# A helical minibinder against a pyrroline-5-carboxylate reductase dimerisation domain

The starting design was a 94-residue minibinder that laid two helices against a largely helical target, the pyrroline-5-carboxylate reductase dimerisation domain-containing protein of Acinetobacter.

Target sequence: MLIGSDYLEPLDKEVIETIYSATGRTYWANSESQSDAIIALSGSGPAYFFYILDSMVKTGVSMGLDKQFALDLILQAASGAVEMVRKSNVQPSELCGKVTLANGITESALRMFELGNLSDDIRLALKAAYHRSKEISLEINAEITRH

Starting binder sequence: SSRAEFVQRLKIEFLRGYFKIWREFIKKMRKVSNEFNRKVNEFLAKAGGLSAGEIWKEIEKLAKENNKKRAAVYKDYREKIAKLKKEFREKLKQ

A model of the two together, with the target as the first chain:
């Protein structure tokens, strides 16, 4: 879970600390930041997976597969990956390594993910959801304060 | 109190500035990522006849160039945030 006390992103945490260090208070930011992070991670999470699955299906179709067949293949792969993580005592990155042969097909795809900074893009996308949730909360508070 | 209202107004102003800088940063990062993807796609469309090693070498070159652009966008963001924090702290002393 990204919202553990040790896993707040340095930029977000530094901004929060700047606001509350100036006043000697950190309570409000911590409780609201955890809620915003949970929303970004799991509350919007299904949409992220729908987006990814759709992209993979479209790619399979462009490679000549029937659309329903491509969907069935990707759903089966996604379901299997989730079950492997749930049943394993190891991290997803370790499972990823175990199924990746050097100079193999899987490695080629993962190398492209790394070279294209997919991990950073995922981080920024989830941070965007987090920041939007926080911005909405602050806009509501500012509107109430004006009255 | 008047002091508490002043501090609250400053906090709101700081957060508005922060989110404006963040939105600008995200827009620039999206542009950089789109540029990389476009260049890779254009290269692959013309890469017929190249070896796998030649293809990977060119993609790695494009990634390295793109990472320089990403780093520059991150640096600009950090500098703008640092300036905003300095201004906020100075205003709190008033």
């Amino acid at each position: 879970m990204l919202i553990g006390s040790d896993y707040l992103e340095p930029l977000d945490k530094e901004v929060i600390e700047t606001i509350y260090s100036a006043t000697g208070r950190t309570y409000w930011a911590n409780s609201e930041s955890q809620s915003d992070a949970i929303i970004a991670l799991s509350g919007s999470g299904p949409a992220y997976f729908f987006y990814i699955l759709d992209s993979m299906v479209k790619t399979g179709v462009s490679m000549g597969l029937d659309k329903q067949f491509a969907l069935d293949l990707i759903l089966q792969a996604a379901s299997g990956a989730v079950e492997m993580v749930r049943k394993s005592n190891v991290q997803p990155s370790e499972l990823c390594g175990k199924v990746t042969l050097a100079n193999g097909i899987t490695e080629s795809a993962l190398r492209m993910f790394e070279l294209g900074n997919l991990s950073d893009d995922i981080r920024l996308a989830l941070k965007a959801a987090y920041h939007r949730s926080k911005e909405i909360s602050l806009e509501i508070n500012a509107e109430i304060t004006r009255h | 109190s008047s002091r508490a209202e002043f501090v609250q107004r400053l906090k709101i102003e700081f957060l508005r500035g922060y989110f404006k800088i963040w939105r600008e940063f995200i827009k620039k990062m999206r542009k950089v990522s789109n540029e990389f993807n476009r260049k890779v796609n254009e290269f692959l469309a013309k890469a017929g006849g190249l070896s796998a090693g030649e293809i990977w070498k060119e993609i790695e070159k494009l990634a390295k160039e793109n990472n320089k652009k990403r780093a520059a966008v991150y640096k600009d963001y950090r500098e703008k945030i640092a300036k905003l924090k300095k201004e906020f702290r100075e205003k709190l002393k008033q």

The binder's first helix ran from target residues I19 and T23, past H131 and L124, to L115, presenting mostly aromatic and aliphatic side chains. The second helix ran back from the target's M112 and L115 to T18 and A22, forming salt bridges with R111, D120, D121 and E14 along the way.

All structures, and all verdicts on whether a mutation strengthened, weakened or maintained binding, were computed rather than measured. Each round made one mutation in the incumbent, the best design up to that point.

## 1. K85->I

The mutation K85->I, in the second helix, came out level with the starting design in the prediction and was not kept. Lysine had lain against target residues E14 and T18, forming a salt bridge with E14. Isoleucine retained only the packing against E14, suggesting that the charge pair contributed little on balance.

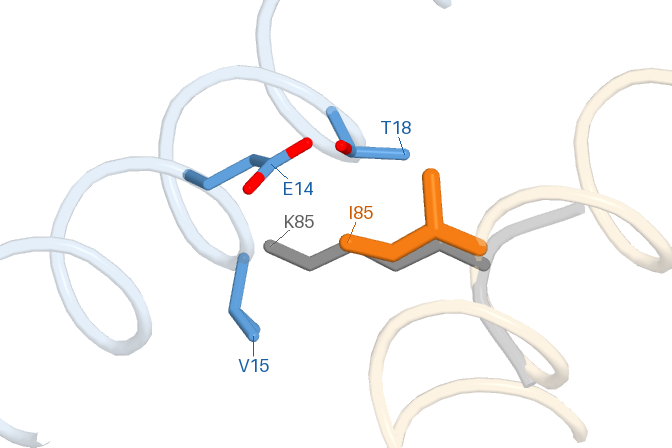
K85->I is shown with the old side chain in gray, the new one in orange, and target residues E14, V15 and T18 in blue. Only one of the repeated predictions is pictured each time, with dashes for its possible hydrogen bonds; the description keeps to bonds found in a majority of the models.

## 2. W22->L

In the first helix, W22->L came out behind in the prediction and was discarded. Tryptophan had spread its ring across the target's K127, A128 and H131. The leucine variant could not be placed reliably, so its contacts were unknown, but a smaller, nonplanar side chain may have covered this helical surface poorly.

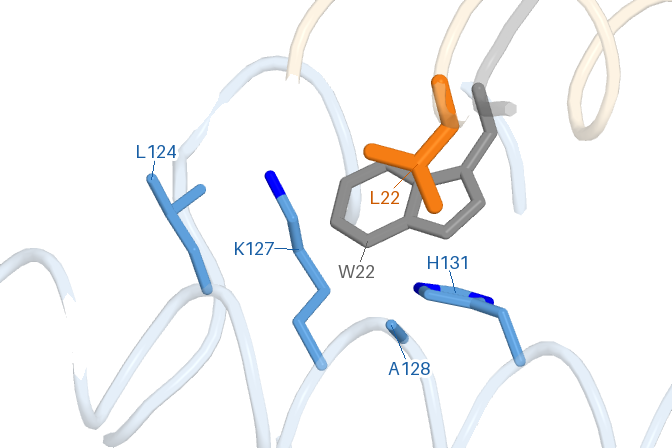
W22->L is shown with target residues L124, K127, A128 and H131.

## 3. I59->L

The prediction put I59->L on a par with the incumbent, which stayed. Isoleucine in the second helix had rested on target M112, whereas leucine only grazed M112 and L115, and the binder's neighbouring E60 lost its packing against L115. A close fit at position 59 appeared dispensable.

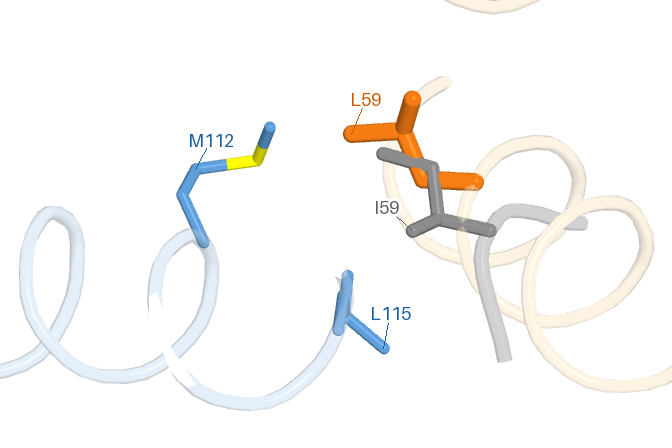
I59->L is shown beside target residues M112 and L115.

## 4. Y74->K

Y74->K, midway along the second helix, finished level in the prediction and was not adopted. Tyrosine had packed against target D120 and hydrogen-bonded to it. Lysine formed a salt bridge with that aspartate but brought its positive charge near target R123, so attraction and repulsion may have cancelled.

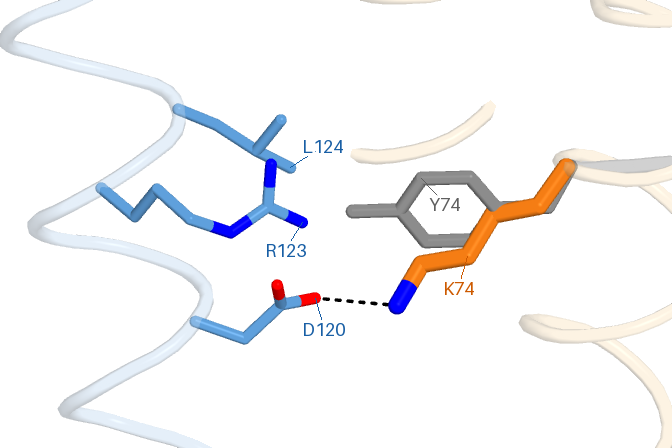
Y74->K is shown with target residues D120, R123 and L124.

## 5. F25->L

With F25->L, the design came out neither ahead nor behind in the prediction, and phenylalanine remained. Its ring had reached from the first helix to target L124. Leucine made no lasting contact with the target, but the binder's W22 now met L124, perhaps making up the loss.

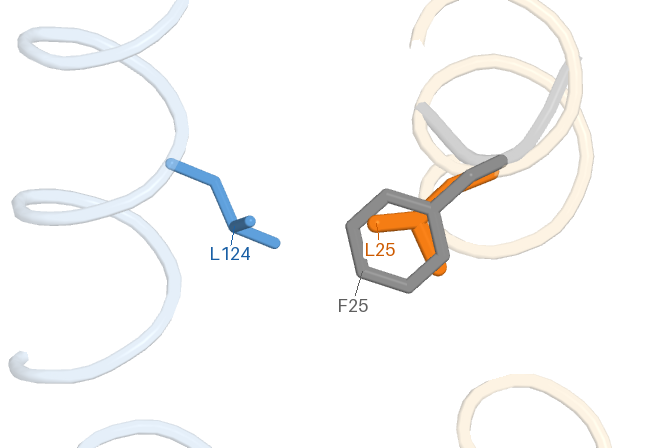
F25->L is shown next to target residue L124.

## 6. W22->F

W22->F came out ahead in the prediction and became the incumbent. Phenylalanine covered the same target residues as tryptophan, K127, A128 and H131, while the binder's N67 gained a contact with target I3. Taken with the leucine result, this suggested that the site preferred an aromatic face, although the local contacts did not explain the advantage of the smaller ring.

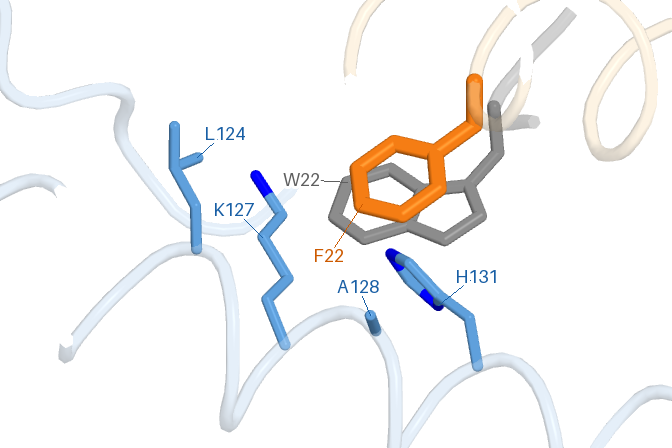
W22->F is shown against target residues L124, K127, A128 and H131.

## 7. F36->S

Compared with the new incumbent, F36->S fell behind in the prediction and was dropped. Phenylalanine, late in the first helix, had lain over target L115 and G116, while serine found no stable partner. Glycine leaves an open patch on a helix where a ring can settle, and a short polar side chain probably left that patch uncovered.

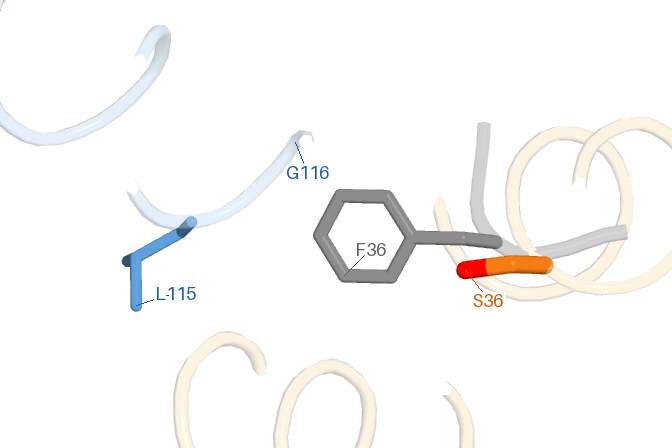
F36->S is shown with target residues L115 and G116.

## 8. A63->I

The mutation A63->I came out far behind in the prediction and was rejected. Alanine's methyl group had sat against target L115, and no dependable binding arrangement emerged for isoleucine. The second helix probably approached the target too closely here to accommodate a larger side chain, especially one branching next to the backbone.

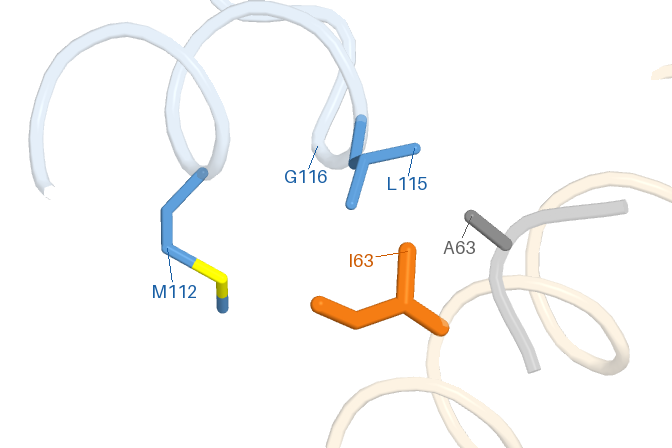
A63->I is shown among target residues M112, L115 and G116.

## 9. R70->Y

R70->Y left the design far behind in the prediction, so arginine stayed. From the second helix it had packed against target N117 and formed salt bridges with D120 and D121. The tyrosine variant's placement was uncertain, but a neutral ring could not offer these adjacent aspartates a countercharge, which was a likely reason for the decline.

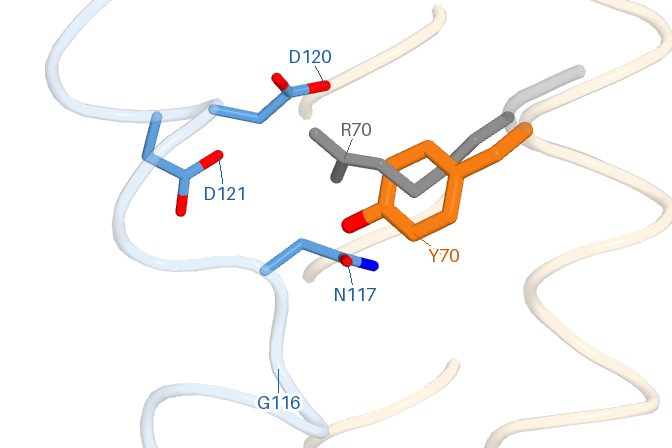
R70->Y is shown with target residues G116, N117, D120 and D121.

## 10. W56->R

The prediction placed W56->R behind the incumbent, and it was set aside. Tryptophan, early in the second helix, had covered target S108, R111, M112 and L115. Arginine packed only against R111, bringing like charges together.

Elsewhere, the binder's F36 lost target L115 and its N67 lost target I3, though its K11 gained target I19. Reduced nonpolar burial and charge repulsion plausibly both contributed.

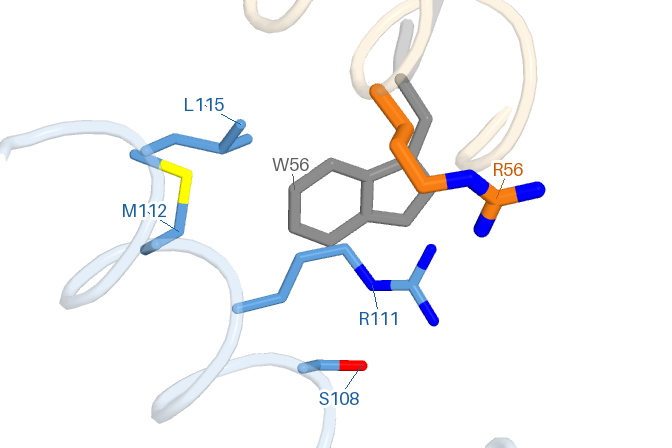
W56->R is shown facing target residues S108, R111, M112 and L115.

## 11. Q8->M

Near the start of the first helix, Q8->M came out level in the prediction and was not retained. Glutamine had touched target A22 and hydrogen-bonded to its backbone. Methionine kept the packing without the bond, which may have been worth little at an edge of the interface where water could compete.

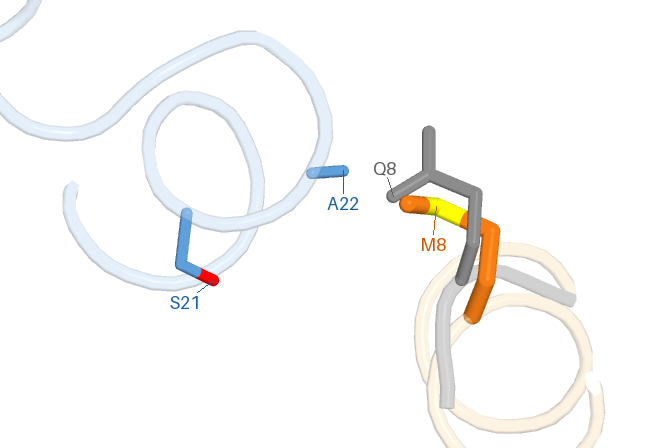
Q8->M is shown beside target residues S21 and A22.

## 12. K11->Y

K11->Y came out far ahead in the prediction and was carried forward alongside F22. In the incumbent, this first-helix lysine had lain against target T18 and A22 and hydrogen-bonded to S21. Tyrosine instead engaged the target's L11, I19 and W28, a hydrophobic group well suited to an aromatic ring.

The binder also shifted on the target. Its V7 gained contacts with target T23 and W28, and its Y18 formed a hydrogen bond to the backbone of target Y7. In exchange, binder residues F14, L15 and Y18 lost their packing against target T18, I19 and V15, respectively. The advance probably reflected both burial of the ring and the new seating.

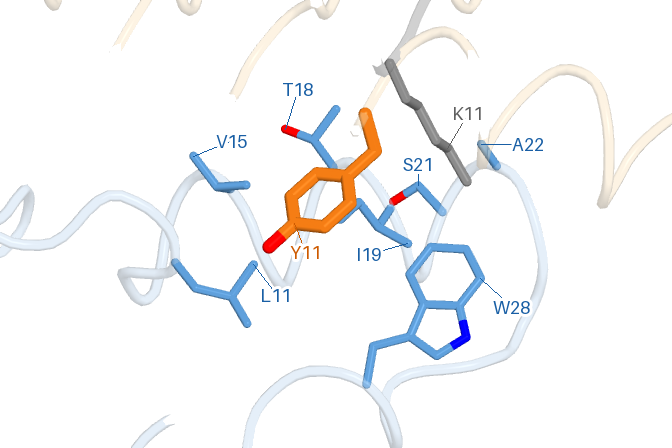
K11->Y is shown with target residues L11, V15, T18, I19, S21, A22 and W28.

## 13. A63->Y

A63->Y ended behind the new incumbent in the prediction and was not kept. Where alanine had met only target L115, tyrosine also reached M112 and G116. The binder's F14 gained target P10, and its N67 hydrogen-bonded to the backbone of L115.

However, binder F36 lost L115 and G116, binder M29 lost target L124, and binder R16 came near the similarly charged target R146. The bulky ring seemed to win its contacts at the expense of existing ones, again pointing to limited room at position 63.

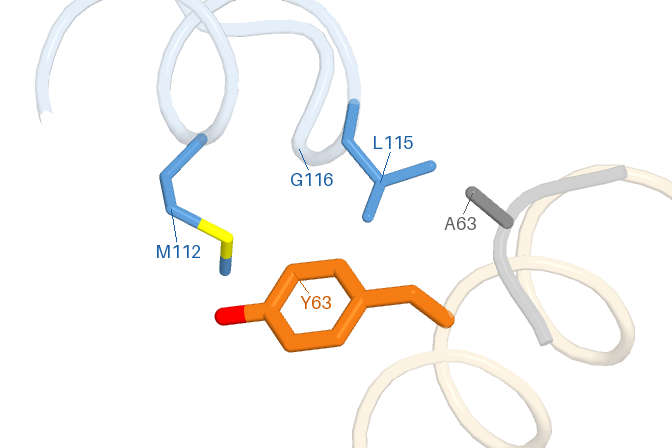
A63->Y is shown among target residues M112, L115 and G116.

## 14. L15->M

In the prediction, L15->M moved the design ahead, and it joined the incumbent. Leucine in the first helix had contacted target P10 and L138; methionine kept these and extended to target L11. The binder's Y11 also gained target L138, its I12 reached target A142, and its R16 formed a salt bridge with target E139. The longer, unbranched chain may have fitted better between the target's loop and helix, letting its neighbours settle.

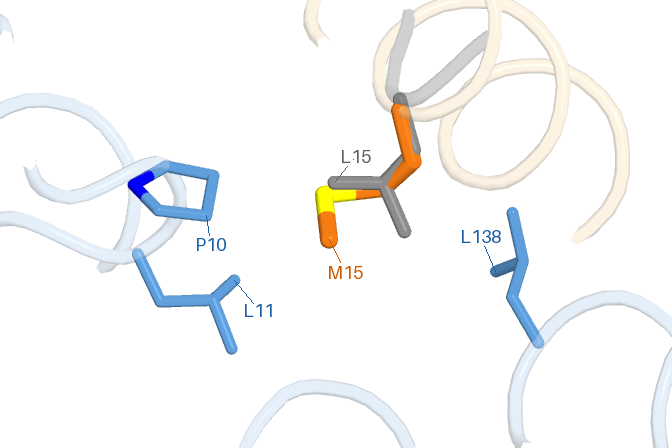
L15->M is shown with target residues P10, L11 and L138.

## 15. Q8->Y

Q8->Y drew level with the incumbent in the prediction and was not taken up. Glutamine by now only brushed target W28 and T145, and tyrosine packed against them more fully. Yet binder Y11 lost target L11 and binder I12 lost target A142, so a gain at the rim was apparently offset nearby.

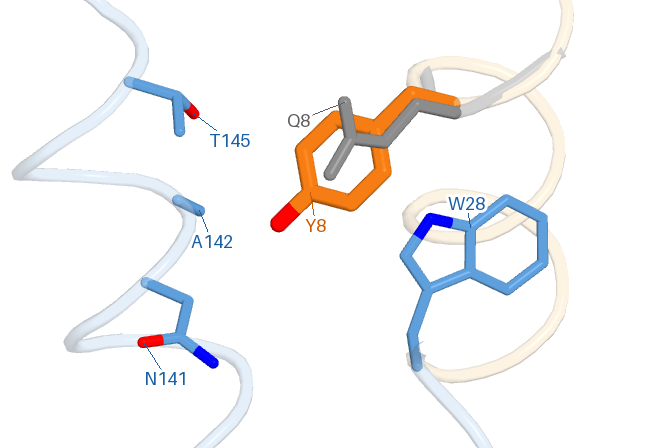
Q8->Y is shown near target residues W28, N141, A142 and T145.

## 16. I26->T

The mutation I26->T made no clear difference in the prediction, leaving the incumbent in place. Isoleucine in the first helix had leaned on target L124, whereas the smaller, more polar threonine held no persistent contact. The binder's F25 and M29 also lay against L124 and may have covered it sufficiently.

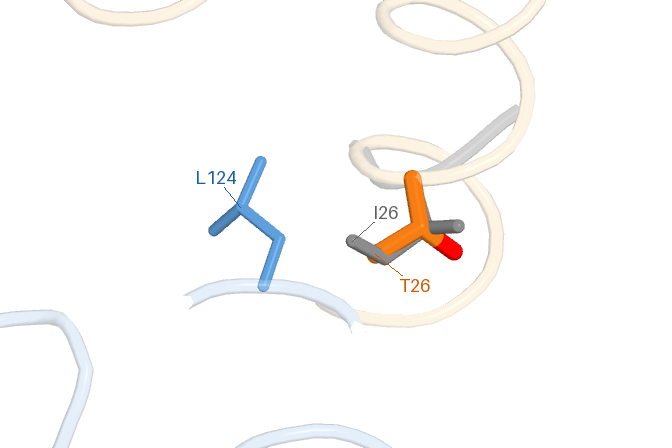
I26->T is shown next to target residue L124.

## 17. I26->L

I26->L came out even with the incumbent in the prediction, and isoleucine was retained. Leucine exchanged the packing against target L124 for glancing contact with L124 and A128. As with threonine, loosening this contact had little predicted effect, implying a tolerant position.

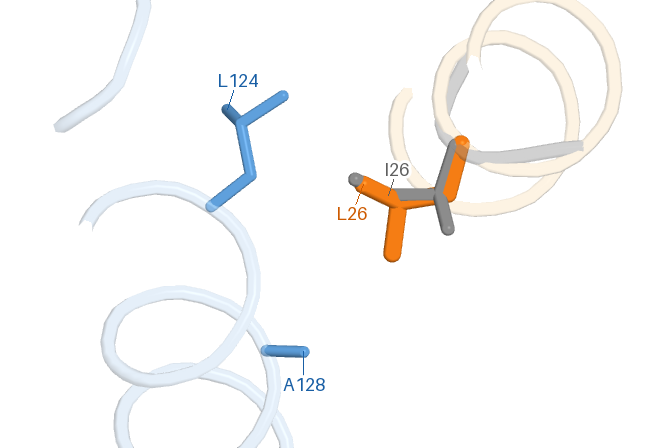
I26->L is shown with target residues L124 and A128.

## The resulting design and what the target wanted

The best design combined W22->F, K11->Y and L15->M. It came out far ahead of the starting design in the prediction, with a confidently modelled interface.

Final binder sequence: SSRAEFVQRLYIEFMRGYFKIFREFIKKMRKVSNEFNRKVNEFLAKAGGLSAGEIWKEIEKLAKENNKKRAAVYKDYREKIAKLKKEFREKLKQ

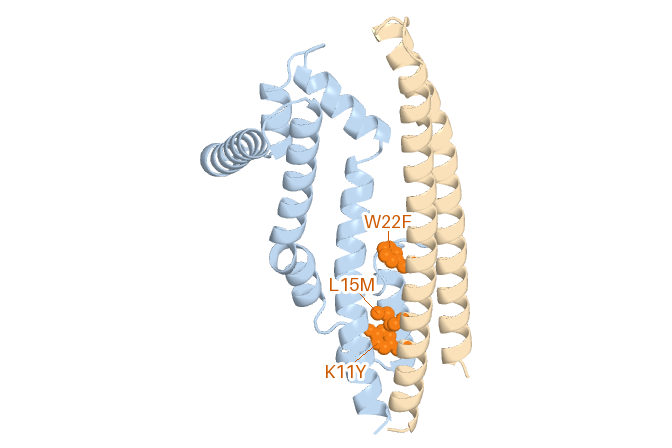
The whole final complex is shown with the target in pale blue, the binder in pale orange, and the side chains changed from the start as orange spheres.

On the binder's first helix, the predictions favored tyrosine at position 11 against the target's hydrophobic L11, I19, W28 and L138, and flexible methionine at 15 between target P10, L11 and L138. Position 22 called for an aromatic ring over target K127, A128 and H131, with phenylalanine preferred to tryptophan and leucine disfavored.

Around target L115, the predictions favored large aromatics at binder positions 36 and 56, with a small alanine at 63. Nearby, they favored keeping arginine at 70, opposite target D120 and D121. Binder positions 8, 25, 26, 59, 74 and 85 tolerated the individual substitutions tried, without predicted gain.

The changes to avoid, by these predictions, were adding bulk at 63, removing the charge at 70, and giving up the rings at 22, 36 or 56. Extra contacts from a larger side chain brought no predicted benefit when they merely replaced those of its neighbours.